# Mutating a nanobody against a Ruficoccus DUF3253 domain-containing protein

Target sequence: MDEAKMRRVIFGVTRERGESGTACPSDAARKISPYKWRALMPQIIGAARRMAADGEIVMVQNGQPVDPATAKGAFRLRLPPGKF

Starting nanobody, numbered sequentially along the chain: QVQLQESGGGLVQAGGSLRLSCAKSGRTDIVNTMGWFRQAPGKEREFVAAIMLSIGFTNYADSVKGRFTILRDKGMNTAYLQMNSLEPEDTAVYYCAARPRGVIGIDEYAFWGQGTQVTVSS

Co-folded model of the target and the binder:
Amino acid sequence: MDEAKMRRVIFGVTRERGESGTACPSDAARKISPYKWRALMPQIIGAARRMAADGEIVMVQNGQPVDPATAKGAFRLRLPPGKF
Amino acid sequence: QVQLQESGGGLVQAGGSLRLSCAKSGRTDIVNTMGWFRQAPGKEREFVAAIMLSIGFTNYADSVKGRFTILRDKGMNTAYLQMNSLEPEDTAVYYCAARPRGVIGIDEYAFWGQGTQVTVSS
């Protein structure tokens, strides 16, 4: 699947949660494929981690930003602080 | 290490249009977001618009939404601010700004241009 499209959908679902909210990576997968979203999860999670490494989005665990290079386990997504 | 150069400011009558340009140079590969801010005399600097260069997503201050459009060129070294339906309240010095790529903790604009004056006459 196109990397740019995945990133646009990931950012889009995150933006829908507002400046102070968070989204799950599965929200992006479900938007792309409501019936096959589980199969997309590895690609979506990978794209989200790459976006976080690039500073396009923030990975959050337990309400706190985490480092995409080292964080393990499930995470949520938030808009970058400021006016991005 | 990143230099920003604005151009395109000037005097325009209310209802008119202007397009601002901002060229980045130097270590441009470290920039992931470009934006515009403005400061009117006696006021604090305020956010106007921003664009994430790689994915093209934009954000706008409510006061300019629908009237201003931020754009980037294909090479991603230039951002533009198309300003339509200008009002006297848009009069300000407009600053280009850039935010570097990075992981958590890099969340503010680190590079700034010198500013370009926009004056909207009634």

All structures and binding effects described here were computed rather than measured.

## 1. Met52 to Leu

Mutating the nanobody's CDR2 residue Met52 to Leu left predicted binding about the same. Methionine lay against target Phe11, Glu56 and Phe84, whereas leucine reached only the phenylalanines. Either hydrophobic side chain apparently suited these aromatic neighbors. The starting design remained the parent, the best design so far and the basis for the next mutant.

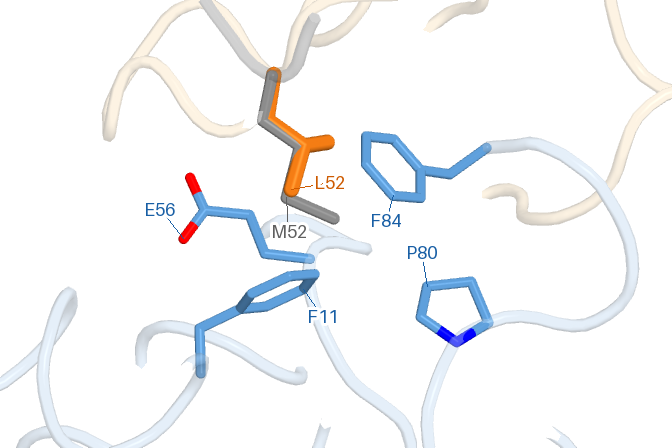
Met52 to Leu near Phe11, Glu56 and Phe84, with the old side chain gray, the new one orange and target residues blue. Each close-up shows one of several predicted models, with close polar atoms joined by dashes; the discussion ignores those that don't recur across predictions.

## 2. Gly102 to Tyr

Changing Gly102 to Tyr in CDR3 made little difference to predicted binding. Glycine's backbone hydrogen bond to target Asp54 gave way to tyrosine contacts with target Gly55, Val58 and Pro81. Nanobody Asn32 also lost its bond to Asp54. The new packing may have offset these losses, and the parent was kept.

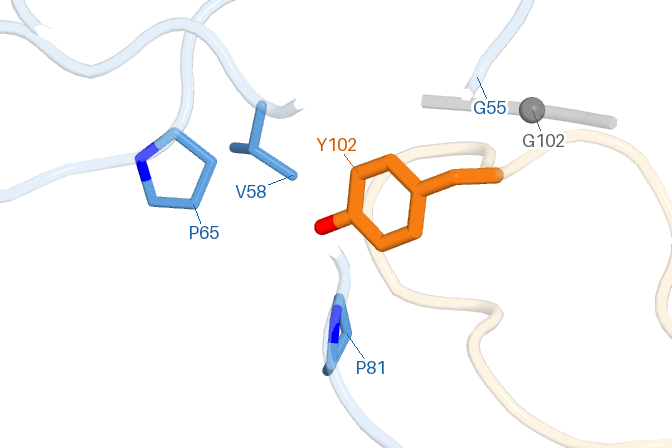
Gly102 to Tyr near target Gly55, Val58 and Pro81, with the parent overlaid on the new pose.

## 3. Asn59 to Ile

The CDR2 mutation Asn59 to Ile was predicted to impair binding. Asparagine had rested against target Phe84, but the mutant could not be placed reliably, leaving the cause uncertain. A hydrophobic replacement was evidently no automatic gain beside an aromatic ring. Asn59 stayed.

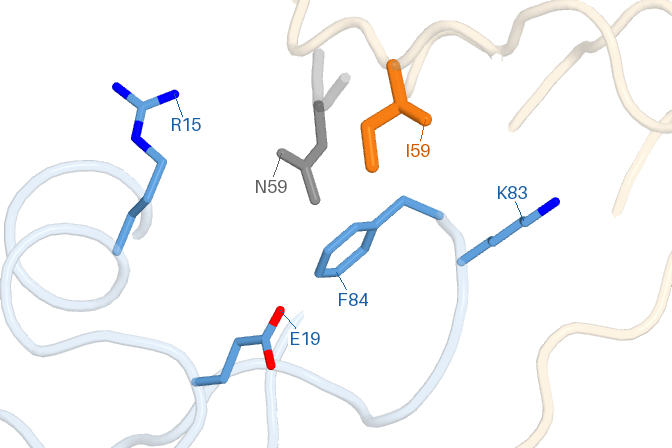
Asn59 to Ile, with target Arg15, Lys83 and Phe84.

## 4. Ile104 to Val and Asp107 to His

A mutant combining Ile104 to Val and Asp107 to His, both in CDR3, was predicted to bind better. Isoleucine had touched target Val66, Asp67 and Pro68, while the smaller valine settled against Gly55, Val58, Pro80 and Pro81. Asp107 had touched Pro81, but histidine found no lasting partner. The largely nonpolar patch plausibly suited valine, although neither mutation was tested alone. Both entered the new parent.

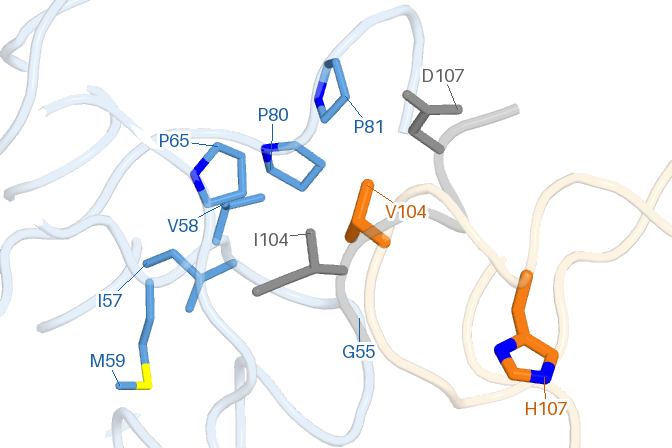
Ile104 to Val and Asp107 to His, with target Gly55, Val58, Pro80 and Pro81.

## 5. Asn32 to Gln and Glu108 to Gln

Together, Asn32 to Gln in CDR1 and Glu108 to Gln in CDR3 were predicted to improve binding. Asn32 had hydrogen-bonded to the backbone of target Asp54. The longer glutamine bonded to the Gly55 backbone instead and lay against Glu56. Position 108 made no persistent target contact in either form. Greater reach or removal of a negative charge could have helped, and both mutations were carried forward.

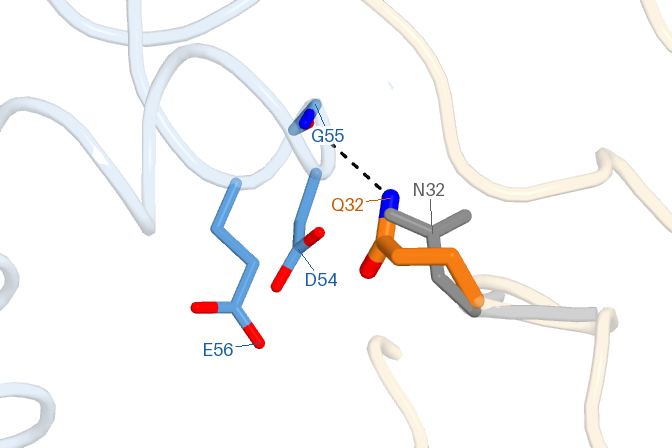
Asn32 to Gln beside target Asp54, Gly55 and Glu56.

## 6. Gln32 to Tyr and Phe57 to Trp

With Gln32 to Tyr and, in CDR2, Phe57 to Trp, the nanobody was predicted to bind much worse. In the parent, Gln32 engaged target Gly55 and Glu56, and Phe57 lay against Arg8 and Phe11 of a target helix. No dependable pose emerged for the mutant. Either larger ring might have crowded its site, and both were discarded.

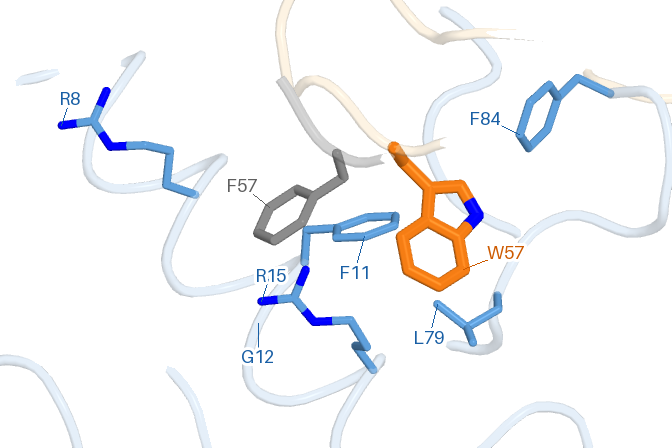
Phe57 to Trp, with target Arg8, Phe11, Gly12 and Arg15.

## 7. Thr58 to Lys and Gly102 to Ser

Pairing Thr58 to Lys in CDR2 with Gly102 to Ser was predicted to impair binding. Threonine had only grazed target Arg15 and Phe84, whereas lysine's backbone hydrogen-bonded to Arg15. However, glycine's backbone bonds to target Asp54 and Gly55 dwindled to faint contact with serine, and nanobody Arg99 lost its bond to Gly55. Weaker backbone pairing was a possible cause, though the mutations were not separated. The parent was unchanged.

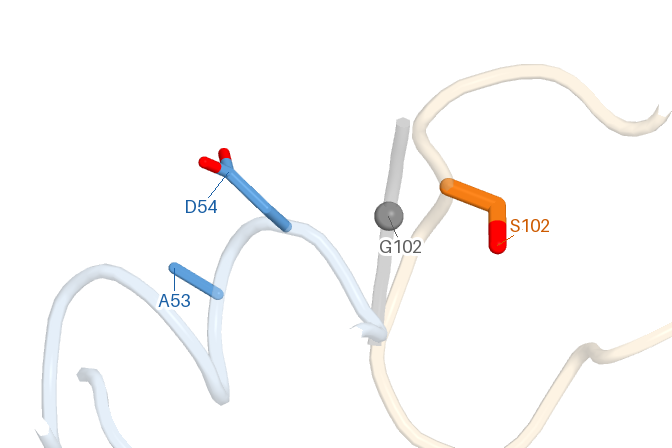
Gly102 to Ser beside target Ala53 and Asp54.

## 8. Met52 to Trp and Arg99 to Trp

The mutant carrying Met52 to Trp and the CDR3 mutation Arg99 to Trp was predicted to bind far worse. Methionine had fitted among target Phe11, Glu56, Pro80 and Phe84. Arginine had touched Phe84 and hydrogen-bonded to the backbones of Gly55 and Phe84. The mutant's placement was unreliable, perhaps because rigid indole rings could not follow the paths of these flexible chains. Neither was kept.

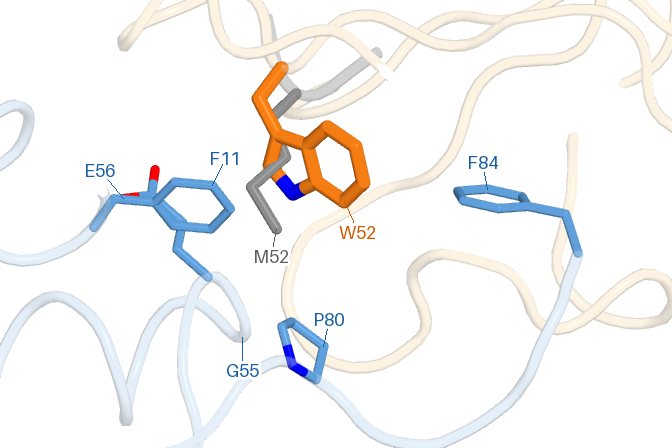
Met52 to Trp, with target Phe11, Glu56, Pro80 and Phe84.

## 9. Gln32 to Lys and Ile55 to Tyr

Gln32 to Lys, combined with Ile55 to Tyr in CDR2, was predicted to impair binding severely. Lysine gave up glutamine's contacts with target Gly55 and Glu56 and merely brushed Asp54. Isoleucine had nestled among target Arg7, Arg8, Phe11 and Glu56, but tyrosine reached only Ala4 and Arg7. The nanobody shifted, breaking the backbone bonds of its Gly102. Either mutation could have displaced it, and the parent stood.

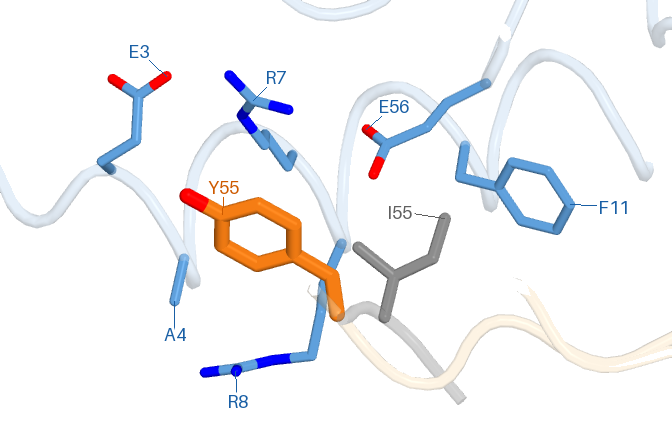
Ile55 to Tyr, with target Ala4, Arg7, Arg8 and Phe11.

## 10. Tyr109 to Phe

The CDR3 mutant Tyr109 to Phe was predicted to bind worse. Tyrosine had made marginal contact with target Lys83 and Phe84, and phenylalanine made none consistently. The pose moved, separating nanobody Gln32 from target Gly55, Phe47 from Lys83, and Met52 from Phe11. Tyrosine's weak contacts did not readily explain such widespread effects. The mutation was dropped.

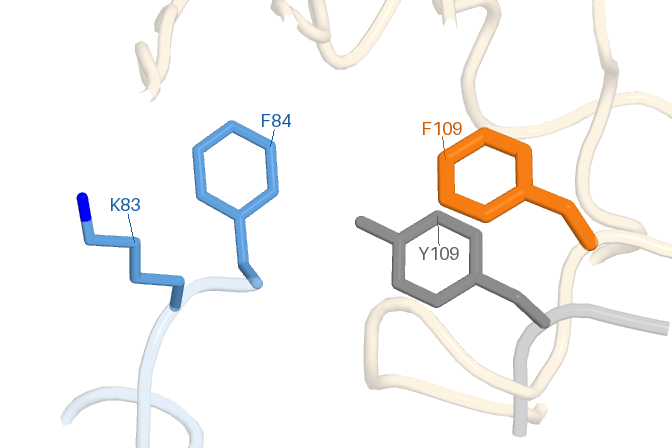
Tyr109 to Phe, with target Lys83 and Phe84.

## 11. Gln32 to Gly and Gly102 to Glu

Introducing Gln32 to Gly with Gly102 to Glu gave a mutant predicted to bind much worse. Without a side chain, position 32 lost target Gly55 and Glu56. Glu102 kept the backbone bond to Gly55 but not that to Asp54. It also brought negative charge toward an already acidic stretch of the target, which may have added to the cost. The parent was retained.

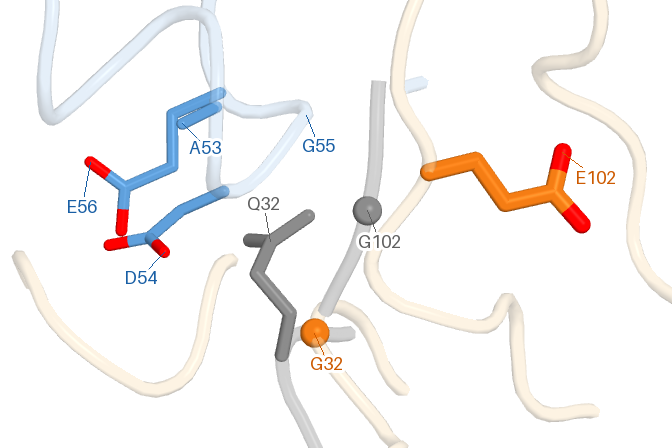
Gln32 to Gly and Gly102 to Glu, with target Asp54, Gly55 and Glu56.

## 12. Ile55 to Val and Gly102 to Glu

Ile55 to Val together with Gly102 to Glu was predicted to impair binding greatly. The mutations affected both isoleucine's fit against the target helix at Arg7, Arg8 and Phe11 and glycine's site at Asp54 and Gly55. The complex could not be modelled with confidence. Glu102, shared with the previous mutant, was a suspect, so valine's own effect remained unknown. Neither was adopted.

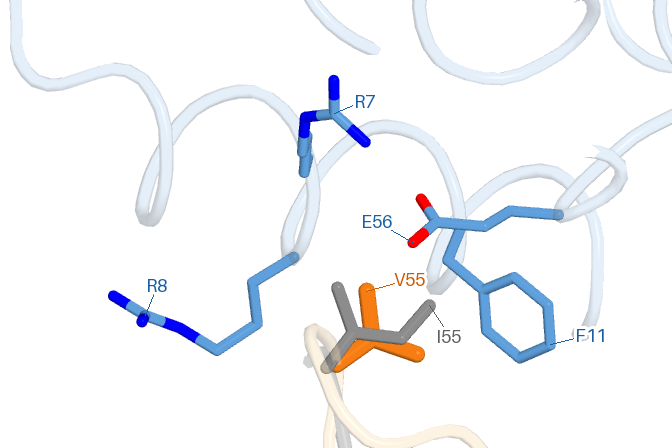
Ile55 to Val, with target Arg7, Arg8, Phe11 and Glu56.

## 13. Arg99 to Phe

On its own, Arg99 to Phe was predicted to make binding far worse. Phenylalanine could not supply arginine's hydrogen bonds to the backbones of target Gly55 and Phe84, and no trustworthy pose was found. As with tryptophan, a ring seemed a poor substitute for a long, positively charged chain. Arg99 remained.

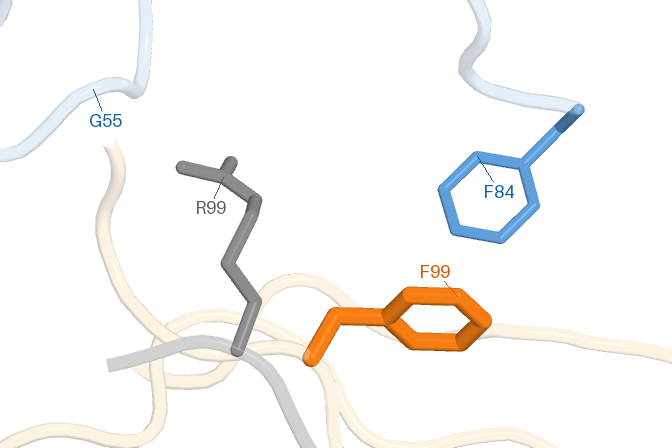
Arg99 to Phe, with target Gly55 and Phe84.

## 14. Asn59 to Leu and Val104 to Ile

The combination of Asn59 to Leu and Val104 to Ile was predicted to bind worse. Leucine still touched target Phe84, and isoleucine kept valine's partners, Gly55, Val58, Pro80 and Pro81. Elsewhere, nanobody Ile55 lost target Arg8. These contacts explained little, although the result echoed the earlier hydrophobic mutation at position 59. The parent was kept.

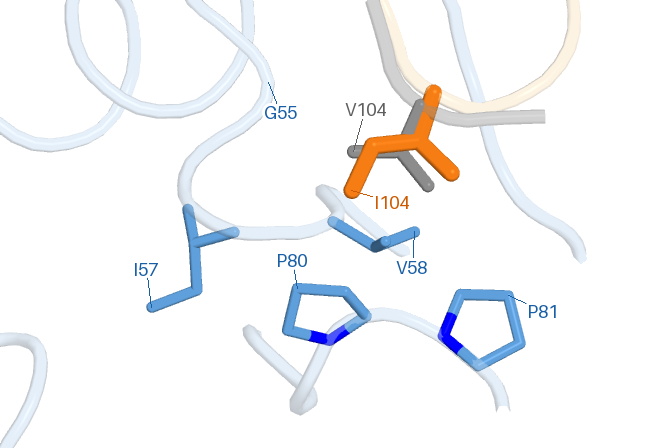
Val104 to Ile, with target Gly55, Val58, Pro80 and Pro81.

## 15. Tyr109 to Lys

Tyr109 to Lys was predicted to improve binding greatly. Tyrosine's slight contacts with target Lys83 and Phe84 disappeared, and lysine formed no stable replacement. Instead, nanobody framework residues Phe37 and Phe47 gained contact with target Phe84, and Gln32 added a bond to the target Asp54 backbone. Nanobody Met52 lost target Pro80 and Phe84, and Ile55 lost Glu56.

The benefit therefore appeared indirect. Removing the ring, which the phenylalanine mutant had retained, may have let target Phe84 settle against the framework. This mutant became the parent.

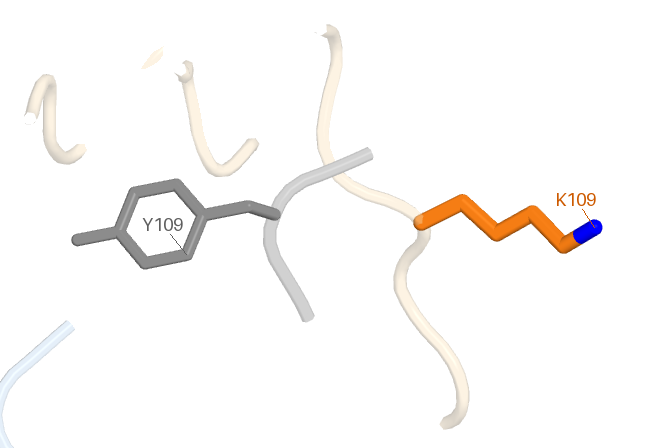
Tyr109 to Lys, with the parent overlaid on the new pose and no target residue near enough to draw.

## 16. Gly102 to Tyr

In this parent, Gly102 to Tyr was predicted to impair binding severely. Glycine's backbone had bonded to target Ala53, Asp54 and Gly55, whereas tyrosine only leaned against Val58 and Pro81. The pose shifted, and nanobody Gln32, Phe47 and Ile55 lost target Glu56, Phe84 and Arg7, respectively. The same mutation had been neutral in the starting design, probably because there was less backbone pairing to lose. Glycine was kept.

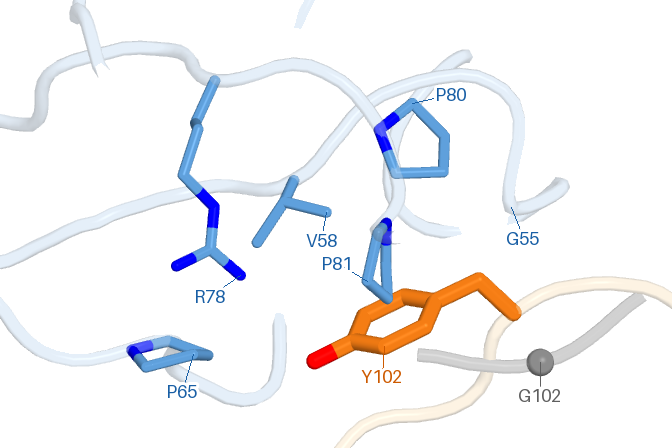
Gly102 to Tyr near target Val58 and Pro81, with the parent overlaid on the new pose.

## The final design and the target's preferences

Mutant 15 was the best overall, with a confidently modelled interface, and was predicted to bind far better than the starting nanobody. It carried Asn32 to Gln, Ile104 to Val, Asp107 to His, Glu108 to Gln and Tyr109 to Lys.

Final sequence: QVQLQESGGGLVQAGGSLRLSCAKSGRTDIVQTMGWFRQAPGKEREFVAAIMLSIGFTNYADSVKGRFTILRDKGMNTAYLQMNSLEPEDTAVYYCAARPRGVVGIHQKAFWGQGTQVTVSS

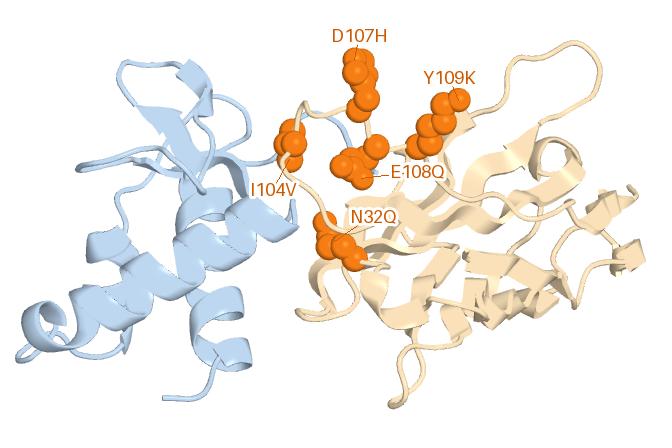
The final complex, with the target pale blue, the nanobody pale orange and the mutated side chains as orange spheres.

Along the target's Ala53 to Glu56 stretch, the predictions favored hydrogen bonding, supplied by the backbones of nanobody Gly102 and Val103 and by polar Gln32 and Ser54. Nanobody Arg101 added a salt bridge to target Asp54, and the small, hydrophobic Val104 covered nearby Val58, Pro80 and Pro81.

Around target Phe11, the favored design used hydrophobic Met52, Ile55 and Phe57, with leucine tolerated at 52 in the starting design. Polar Asn59 bonded to target Arg15 and Lys83, and nanobody Asp62 paired with Lys83. Target Phe84 lay against nanobody Phe37, Phe47 and Arg99, an arrangement seen with lysine rather than a ring at 109.

The predictions argued against aromatic residues at nanobody position 99, branched hydrophobic residues at 59, and any side chain at 102 once its backbone pairing was established. Larger rings at 32, 52, 55 and 57 also looked unfavorable, though that evidence came only from double mutants.